# Designing a minibinder for a DUF6916 protein

The target is a DUF6916 domain-containing protein from Gammaproteobacteria.

Target sequence: MIDRIGAEDFENLPDNSLAQRRDSGSVMLEVIEVVRLSAALRSVASFALILRENGARLWESQGIYVYDHPQHGELELFTVPIGSDAHGMRYEINFN

Starting binder sequence: MEELLELTDKEFLRYVREFDEYLKRKGYNFGRILSYVGFVIVYAKEEGIPLEEAVKEYFSENEIELEERGLRVEPSDALRIVEEFAEFVREKRS

Predicted starting complex, target first:
Amino acid sequence: MIDRIGAEDFENLPDNSLAQRRDSGSVMLEVIEVVRLSAALRSVASFALILRENGARLWESQGIYVYDHPQHGELELFTVPIGSDAHGMRYEINFN
Amino acid sequence: MEELLELTDKEFLRYVREFDEYLKRKGYNFGRILSYVGFVIVYAKEEGIPLEEAVKEYFSENEIELEERGLRVEPSDALRIVEEFAEFVREKRS
């Protein structure tokens, strides 16, 4: 199996959105940024994914959530709320 | 702290969750910093340098970029958090 997760796997999602599973069902989060972090310590290629729950006034607690990726299937990702913007609540996920 | 270099990606994610929960019960929120430690672990392994050195280098060299993303952390504080994380992992594995 040659399934590797890279930044490009989040740049062409249907409706530019990723499904996050919650107790009450899935919530679609918009991908608002895919940040390719500089190779600050030389050869490390890393990226961060910034997601937004549009219209949300409350945030989900920091922790691990299951996401449904159309090609990679279930992904368990540590998710950190980083504050709202004008359109909703934002979250950060770091990929190593 | 070198035991962190031995973790698989799955083990790392689990211990980050567990340590974050532990710290929250004590009133601390360092999970975001811990999520960046994964980058540092990979770097330390690739360069063959001690993890302590990699932690200091990463958080000092990337201070501006991290601050632009809303994360302000002193390198010495990051090091303390990683040291405590390593102790937590060691106790969980014993």
């Amino acid at each position: 199996m040659i399934d590797r997760i890279g930044a490009e796997d989040f740049e062409n999602l249907p409706d530019n959105s990723l499904a996050q599973r919650r107790d009450s069902g899935s919530v679609m989060l918009e991908v608002i940024e895919v940040v390719r972090l500089s190779a600050a310590l030389r050869s490390v290629a890393s990226f961060a994914l910034i997601l937004r729950e549009n219209g949300a006034r409350l945030w989900e607690s920091q922790g691990i959530y299951v996401y449904d990726h159309p090609q990679h299937g279930e992904l368990e990702l540590f998710t950190v709320p980083i504050g709202s913007d004008a359109h909703g609540m934002r979250y950060e996920i770091n990929f190593n | 702290m070198e035991e962190l270099l031995e973790l698989t990606d799955k083990e790392f994610l689990r211990y980050v969750r567990e340590f974050d929960e532990y710290l929250k019960r004590k009133g601390y929120n360092f999970g975001r910093i811990l999520s960046y430690v994964g980058f540092v672990i990979v770097y330390a392994k690739e360069e063959g340098i001690p993890l302590e050195e990699a932690v200091k280098e990463y958080f000092s060299e990337n201070e501006i970029e991290l601050e632009e993303r809303g994360l302000r952390v002193e390198p010495s504080d990051a090091l303390r958090i990683v040291e405590e994380f390593a102790e937590f992992v060691r106790e969980k594995r014993s």

All structures here are computed, so every effect on binding is a prediction rather than a measurement.

## Contacts with target L41, F78 and I64

Problem: Binder Y43, in helix 3, packs against the target's loop residues L41 and R42. How does Y43I affect the bound state relative to the template, the best design so far?

Solution: The bound state is predicted to be strongly destabilised, and no reliable pose emerges. A short, branched isoleucine may fit this loop poorly. The starting design remains the template.

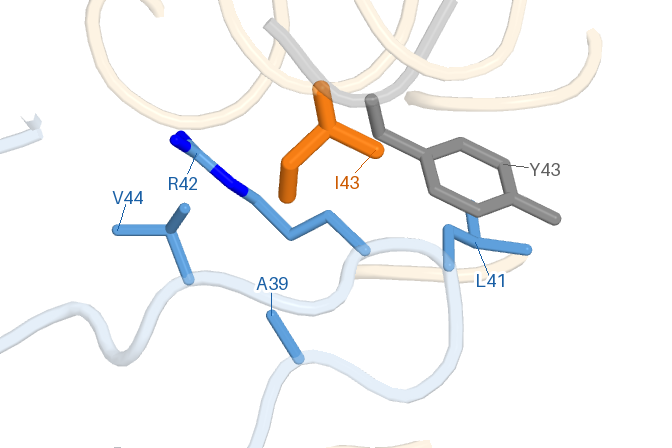
Y43I beside target L41 and R42, with the old side chain gray, the new one orange and target residues blue. Only one of the repeated predictions is pictured each time, with dashes for its possible hydrogen bonds; only those that persist from model to model count as bonds in the text.

Problem: Binder V16, in helix 2, rests on F78 in a target strand. Following V16Y, how does the binder compare with the template?

Solution: It is predicted to bind far worse, with no dependable placement on the target. Tyrosine is probably too bulky for the space beside F78. V16 stays.

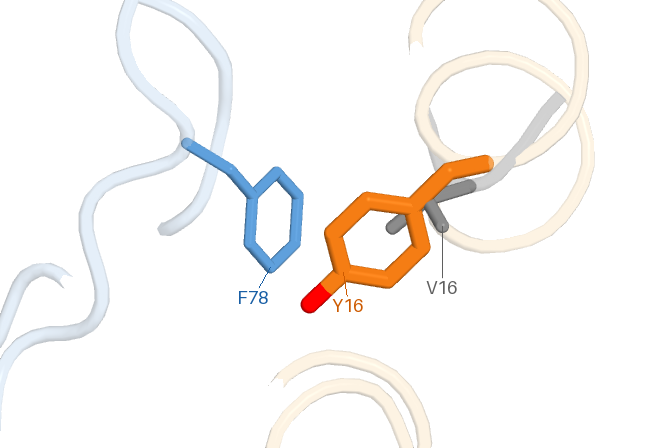
V16Y laid onto the template's pose, next to target F78.

Problem: Binder S35, in helix 3, touches target F78 and hydrogen-bonds to target N94. How does S35A affect the thermodynamic favourability of binding?

Solution: Predicted favourability drops sharply, and the pose becomes uncertain. Alanine lacks serine's hydroxyl, which suggests that the bond to N94 matters. S35 stays.

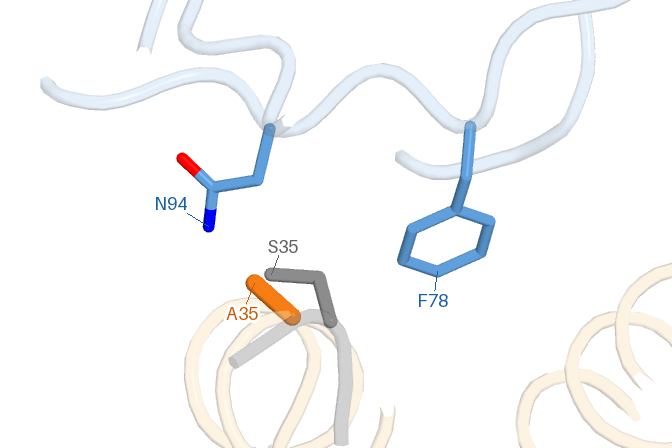
S35A overlaid on the template's pose, with target F78 and N94.

Problem: V16T puts a hydroxyl in place of a methyl on the binder valine that contacts target F78. Can I order it without worrying about losing binding?

Solution: No, binding is expected to fall steeply, and no convincing complex forms in the model. Threonine has nearly valine's shape, so polarity against the phenyl ring is the likely cost. With the tyrosine result, this suggests a small, nonpolar site, and valine is kept.

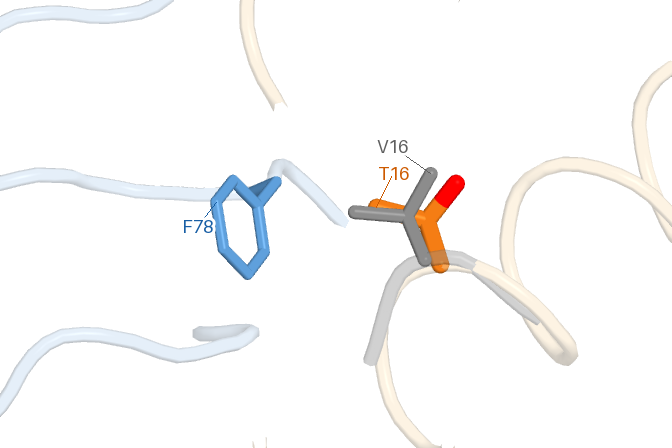
V16T placed on the template's pose, facing target F78.

Problem: Binder R17, in helix 2, lies against target I64. What outcome would you anticipate for R17K?

Solution: Essentially no change in predicted binding. Lysine also lies against I64, presumably offering a similar hydrocarbon stem. The template keeps R17.

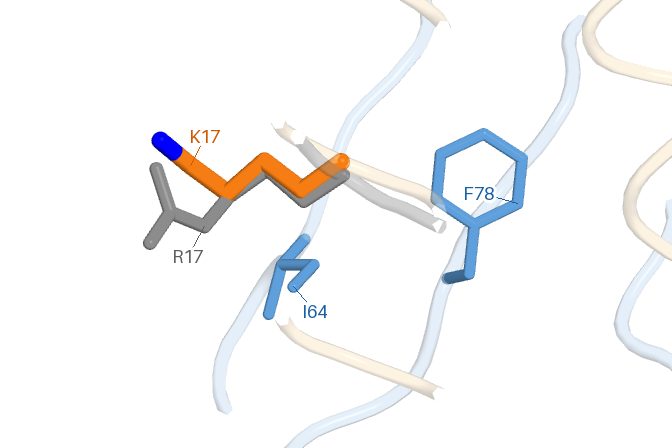
R17K near target I64 and F78.

Problem: Binder K24, in helix 2, hydrogen-bonds to the backbone of target Q62, while binder Y43 contacts target L41 and R42. Say we engineer K24R/Y43S. Gain, loss or no real change?

Solution: No real change is predicted. R24 only grazes Q62, S43 only grazes R42, and binder Y58 leaves target L41. A new salt bridge from binder R69 to target E33 may compensate. Tyrosine at 43 is thus not indispensable in every setting, but neither mutation is carried forward.

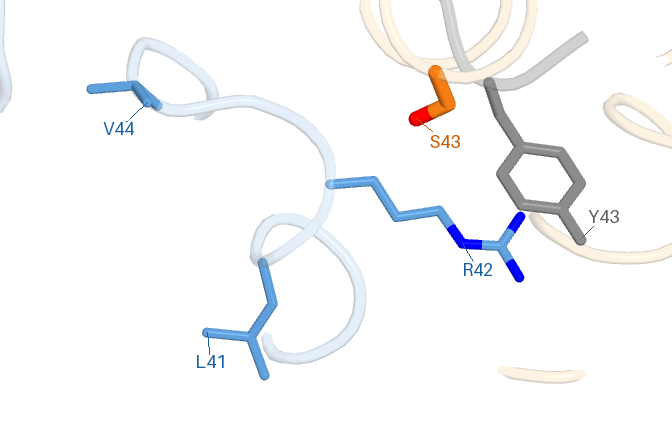
Y43S, from the K24R/Y43S design, near target L41 and R42.

Problem: R17G removes the binder side chain that leans on target I64. How would you characterise its impact on the bound state?

Solution: The modelled bound state is stabilised. G17 makes only faint contact with target I64 and F78, while binder D20 now packs against target Q62. Shedding a long, charged side chain, which lysine does not achieve, may let helix 2 settle more comfortably. R17G enters the template.

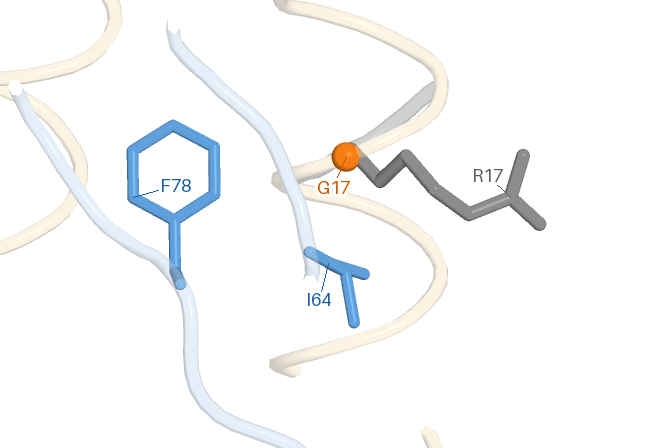
R17G beside target I64 and F78.

## The target loop from S38 to R42

Problem: In this template, binder Y43 packs against target L41. Following Y43W, how does binding compare?

Solution: The design is predicted to bind much worse and has no trustworthy pose. The larger indole may crowd the loop, so aromatic character alone seems insufficient. Y43 stays.

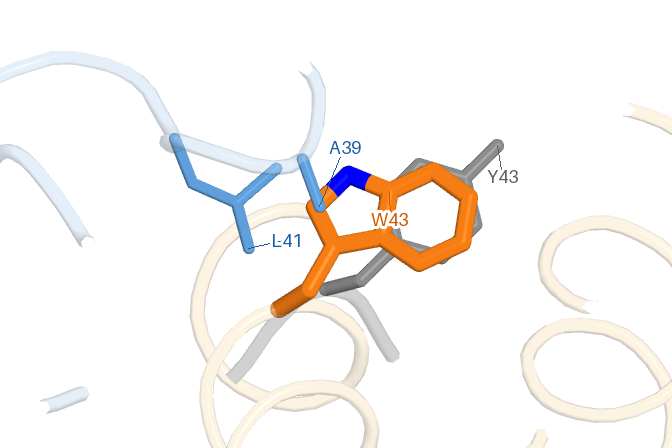
Y43W superimposed on the template's pose, with target A39 and L41.

Problem: Binder V16 contacts target F78, and binder E46, in helix 3, just brushes target R42. How does V16L/E46Y affect the favourability of binding?

Solution: It goes far down in the prediction, leaving the binding mode unresolved. Leucine may overfill the space by F78, and tyrosine gives up a negative charge near R42, but their effects cannot be separated. Neither is kept.

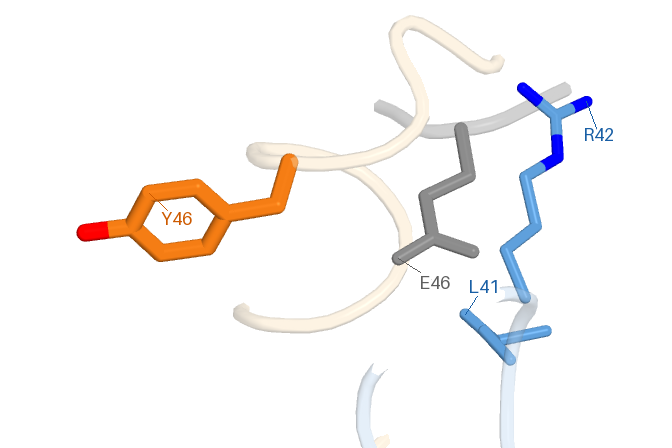
E46Y, from the V16L/E46Y design, laid onto the template's pose near target L41 and R42.

Problem: Y43E replaces the binder ring that lies on target L41 with an acidic side chain. Can I order it without risking binding?

Solution: No, a large drop is expected, and the model finds no firm pose. A carboxylate probably suits the leucine surface poorly. Since isoleucine and tryptophan also fare badly while serine is tolerated alongside K24R, an ill-fitting side chain may cost more here than a very small one. Y43 is retained.

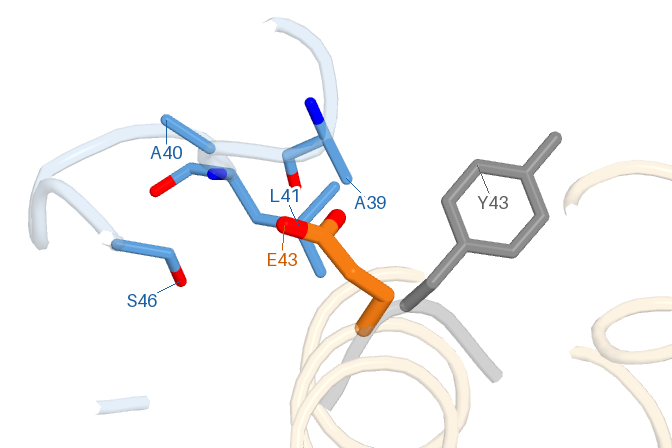
Y43E set on the template's pose, among target A39, A40, L41 and S46.

Problem: Binder N62, in helix 4, hydrogen-bonds to target S38. If you try N62S, what do you anticipate?

Solution: A steep decline in predicted binding, with no well-defined complex. Serine may be too short to maintain contact with this loop. The template is unchanged.

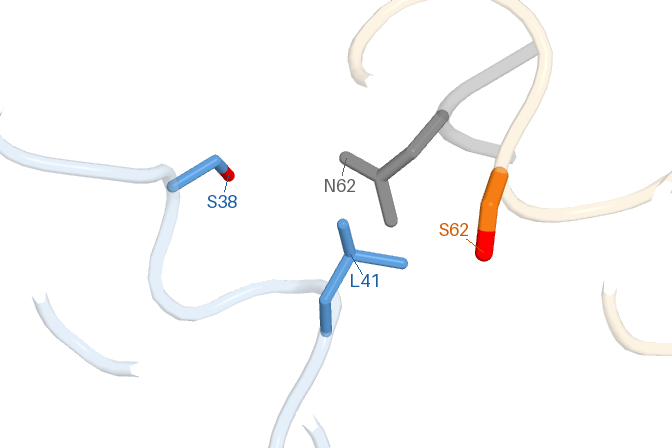
Binder N62S near target S38 and L41.

## Around target Q62 and E92

Problem: Binder K24 donates a hydrogen bond to the backbone of target Q62. Say we engineer K24R by itself. Gain, loss or no real change?

Solution: A large predicted loss, without a credible pose. The same mutation is tolerated with Y43S on the starting design, so its effect appears to depend on context, and the contacts do not explain why. K24 stays.

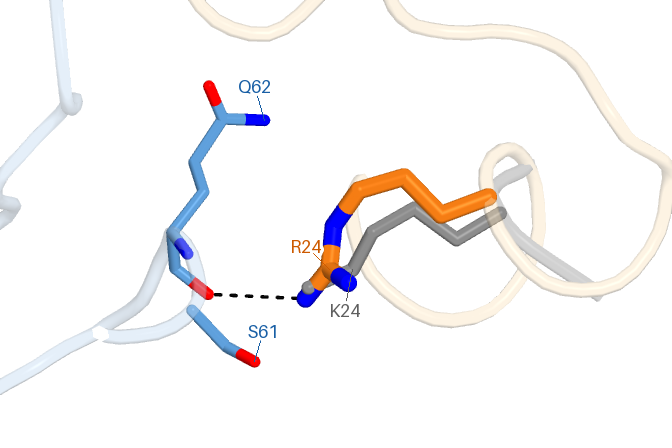
K24R beside target S61 and Q62.

Problem: Binder D20, in helix 2, hydrogen-bonds to target Q62 and packs against it and target F78. Binder Y43 sits on target L41. What does D20N/Y43W do to the bound state?

Solution: It is heavily destabilised in the model, and the binder has no settled position. Y43W alone already causes a large decline, so this design says little about neutralising D20. Both mutations are dropped.

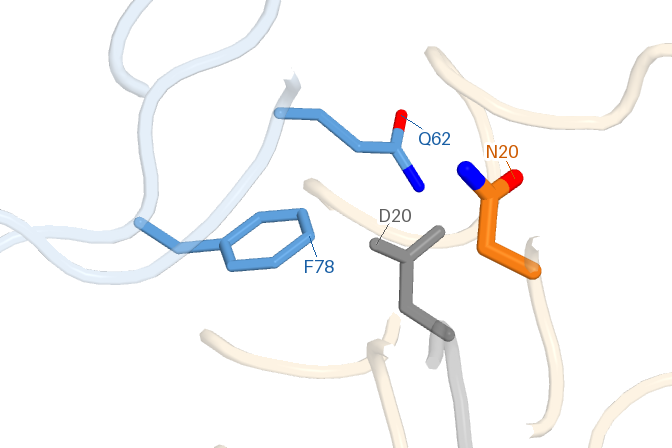
D20N, from the D20N/Y43W design, with target Q62 and F78.

Problem: Binder Y36, in helix 3, hydrogen-bonds to target E92 and lies against it and target N94. Binder E65, in helix 4, lightly touches target L37 and S38. How does Y36E/E65Q compare with the template?

Solution: It is predicted to bind far worse. Q65 packs against L37, and binder E36 and R69 both hydrogen-bond to N94, but E36 also brings a negative charge close to E92. Repulsion and the missing ring are plausible causes, although neither mutation is tested alone. Neither is kept.

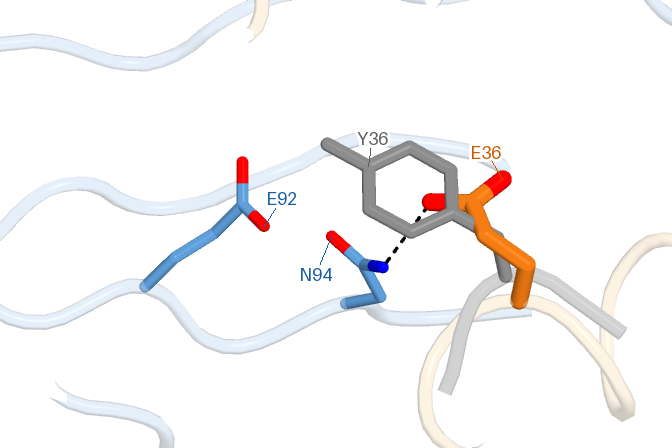
Y36E, from the Y36E/E65Q design, facing target E92 and N94.

Problem: Binder G31, in helix 3, makes only glancing contact with target Q62 and F78. How does G31A affect the favourability of binding?

Solution: Predicted favourability goes up. A31 packs against target Q62, F78 and V80, while binder K24 gains packing with Q62 and a hydrogen bond to target S61. The methyl probably fills a small hollow, and alanine also favours a helix more than glycine does. G31A joins R17G in the template.

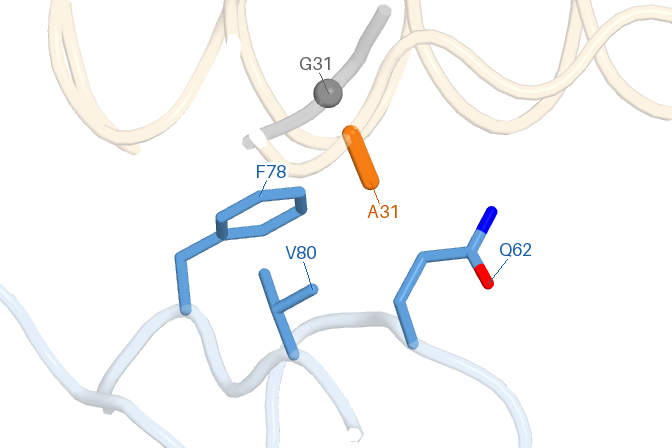
G31A among target Q62, F78 and V80.

## Around target A40, Q62 and N94

Problem: Binder Y22, in helix 2, has no lasting target contact, and binder N62 now only skims target A40. Can I order Y22E/N62F without worrying about losing binding?

Solution: As far as the prediction goes, yes: binding should improve. F62 packs against A40, while E22 still has no steady contact. Binder F39 gains target F47, and binder V42 and E46 gain target L41. Binder K24 loses its S61 bond and Q62 packing, and binder Y36 its packing with target N94.

Phenylalanine may supply the reach that serine lacks, drawing the binder toward the loop, but the credit belongs to the pair. Both mutations enter the template.

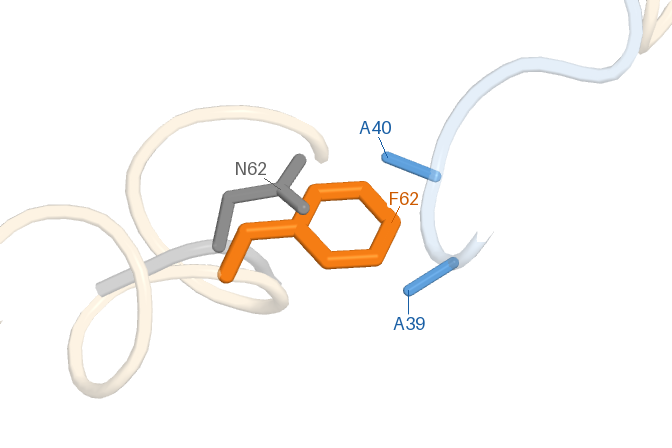
Binder N62F, from the Y22E/N62F design, beside target A39 and A40.

Problem: Binder K24 still hydrogen-bonds to the backbone of target Q62. What would you anticipate from K24N?

Solution: Essentially no change in computed binding. N24 also hydrogen-bonds to Q62, suggesting that a suitably placed polar group can serve without a positive charge. The template keeps K24.

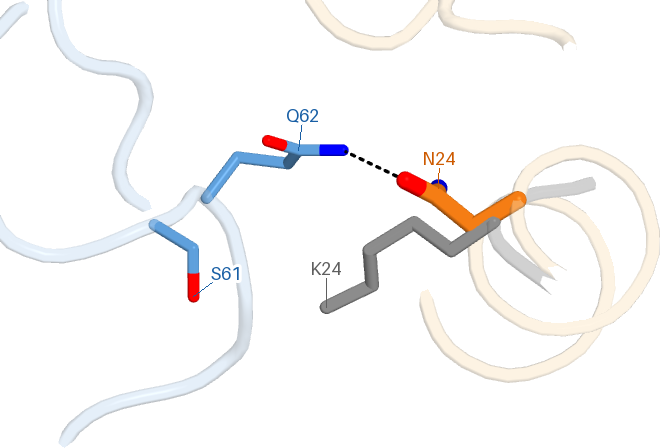
K24N near target S61 and Q62.

Problem: Binder F39, in helix 3, nestles among target L37, L41, S46, F47, N94 and N96. Say we engineer F39S. Gain, loss or no real change?

Solution: A predicted loss. S39 barely reaches target S46, F95 and N96. Binder V42 and E46 leave target L41, and binder L13 leaves target F78, although binder K24 and Y36 recover the contacts lost with Y22E/N62F. The ring probably fills a pocket and helps seat helix 3 against the loop. F39 stays.

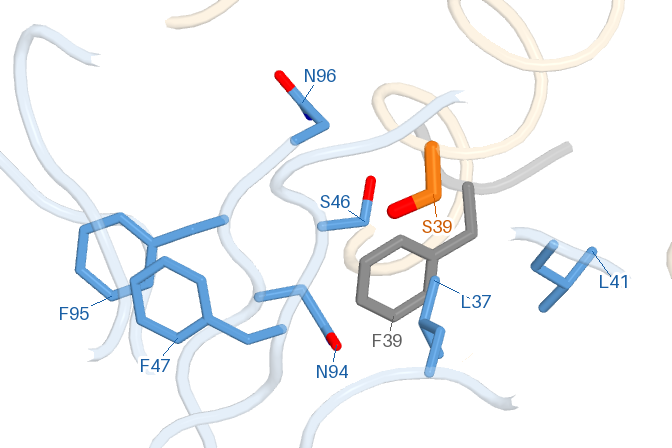
Binder F39S among target L37, L41, S46, F47, N94 and N96.

## The whole interface

The best design carries R17G/Y22E/G31A/N62F. It is predicted to bind far better than the starting design, with a confidently modelled interface.

Final binder sequence: MEELLELTDKEFLRYVGEFDEELKRKGYNFARILSYVGFVIVYAKEEGIPLEEAVKEYFSEFEIELEERGLRVEPSDALRIVEEFAEFVREKRS

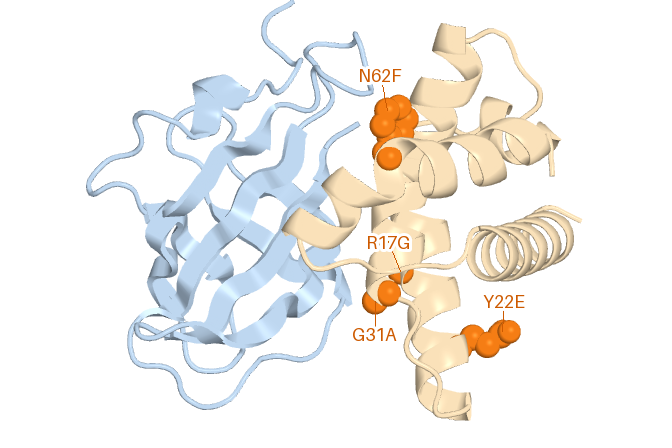
The final complex, with the target pale blue, the binder pale orange and side chains that differ from the start as orange spheres.

On the target's strands, the predictions favour a close fit around F78, supplied by binder L13, V16, D20, A31 and S35. Small, nonpolar side chains suit binder positions 16 and 31, and glycine does better than a long, basic residue at 17.

They also favour keeping the polar partnerships: binder S35 with target N94, binder D20 and K24 with target Q62, and binder R32 and Y36 with target E92. Asparagine is a comparable alternative at binder position 24.

At the target's loop, the predictions favour aromatic packing, with binder F39 in the pocket by L37 and F47, Y43 on L41 and, in company with Y22E, F62 on A40. Binder E46 and E47 engage target R42 through hydrogen bonding and a salt bridge, respectively.

The changes to avoid in the binder, on these predictions, are tyrosine or threonine at 16, alanine at 35, serine at 39 or 62, and isoleucine, tryptophan or glutamate at 43. Arginine at 24 is risky, as probably is an acidic residue facing target E92.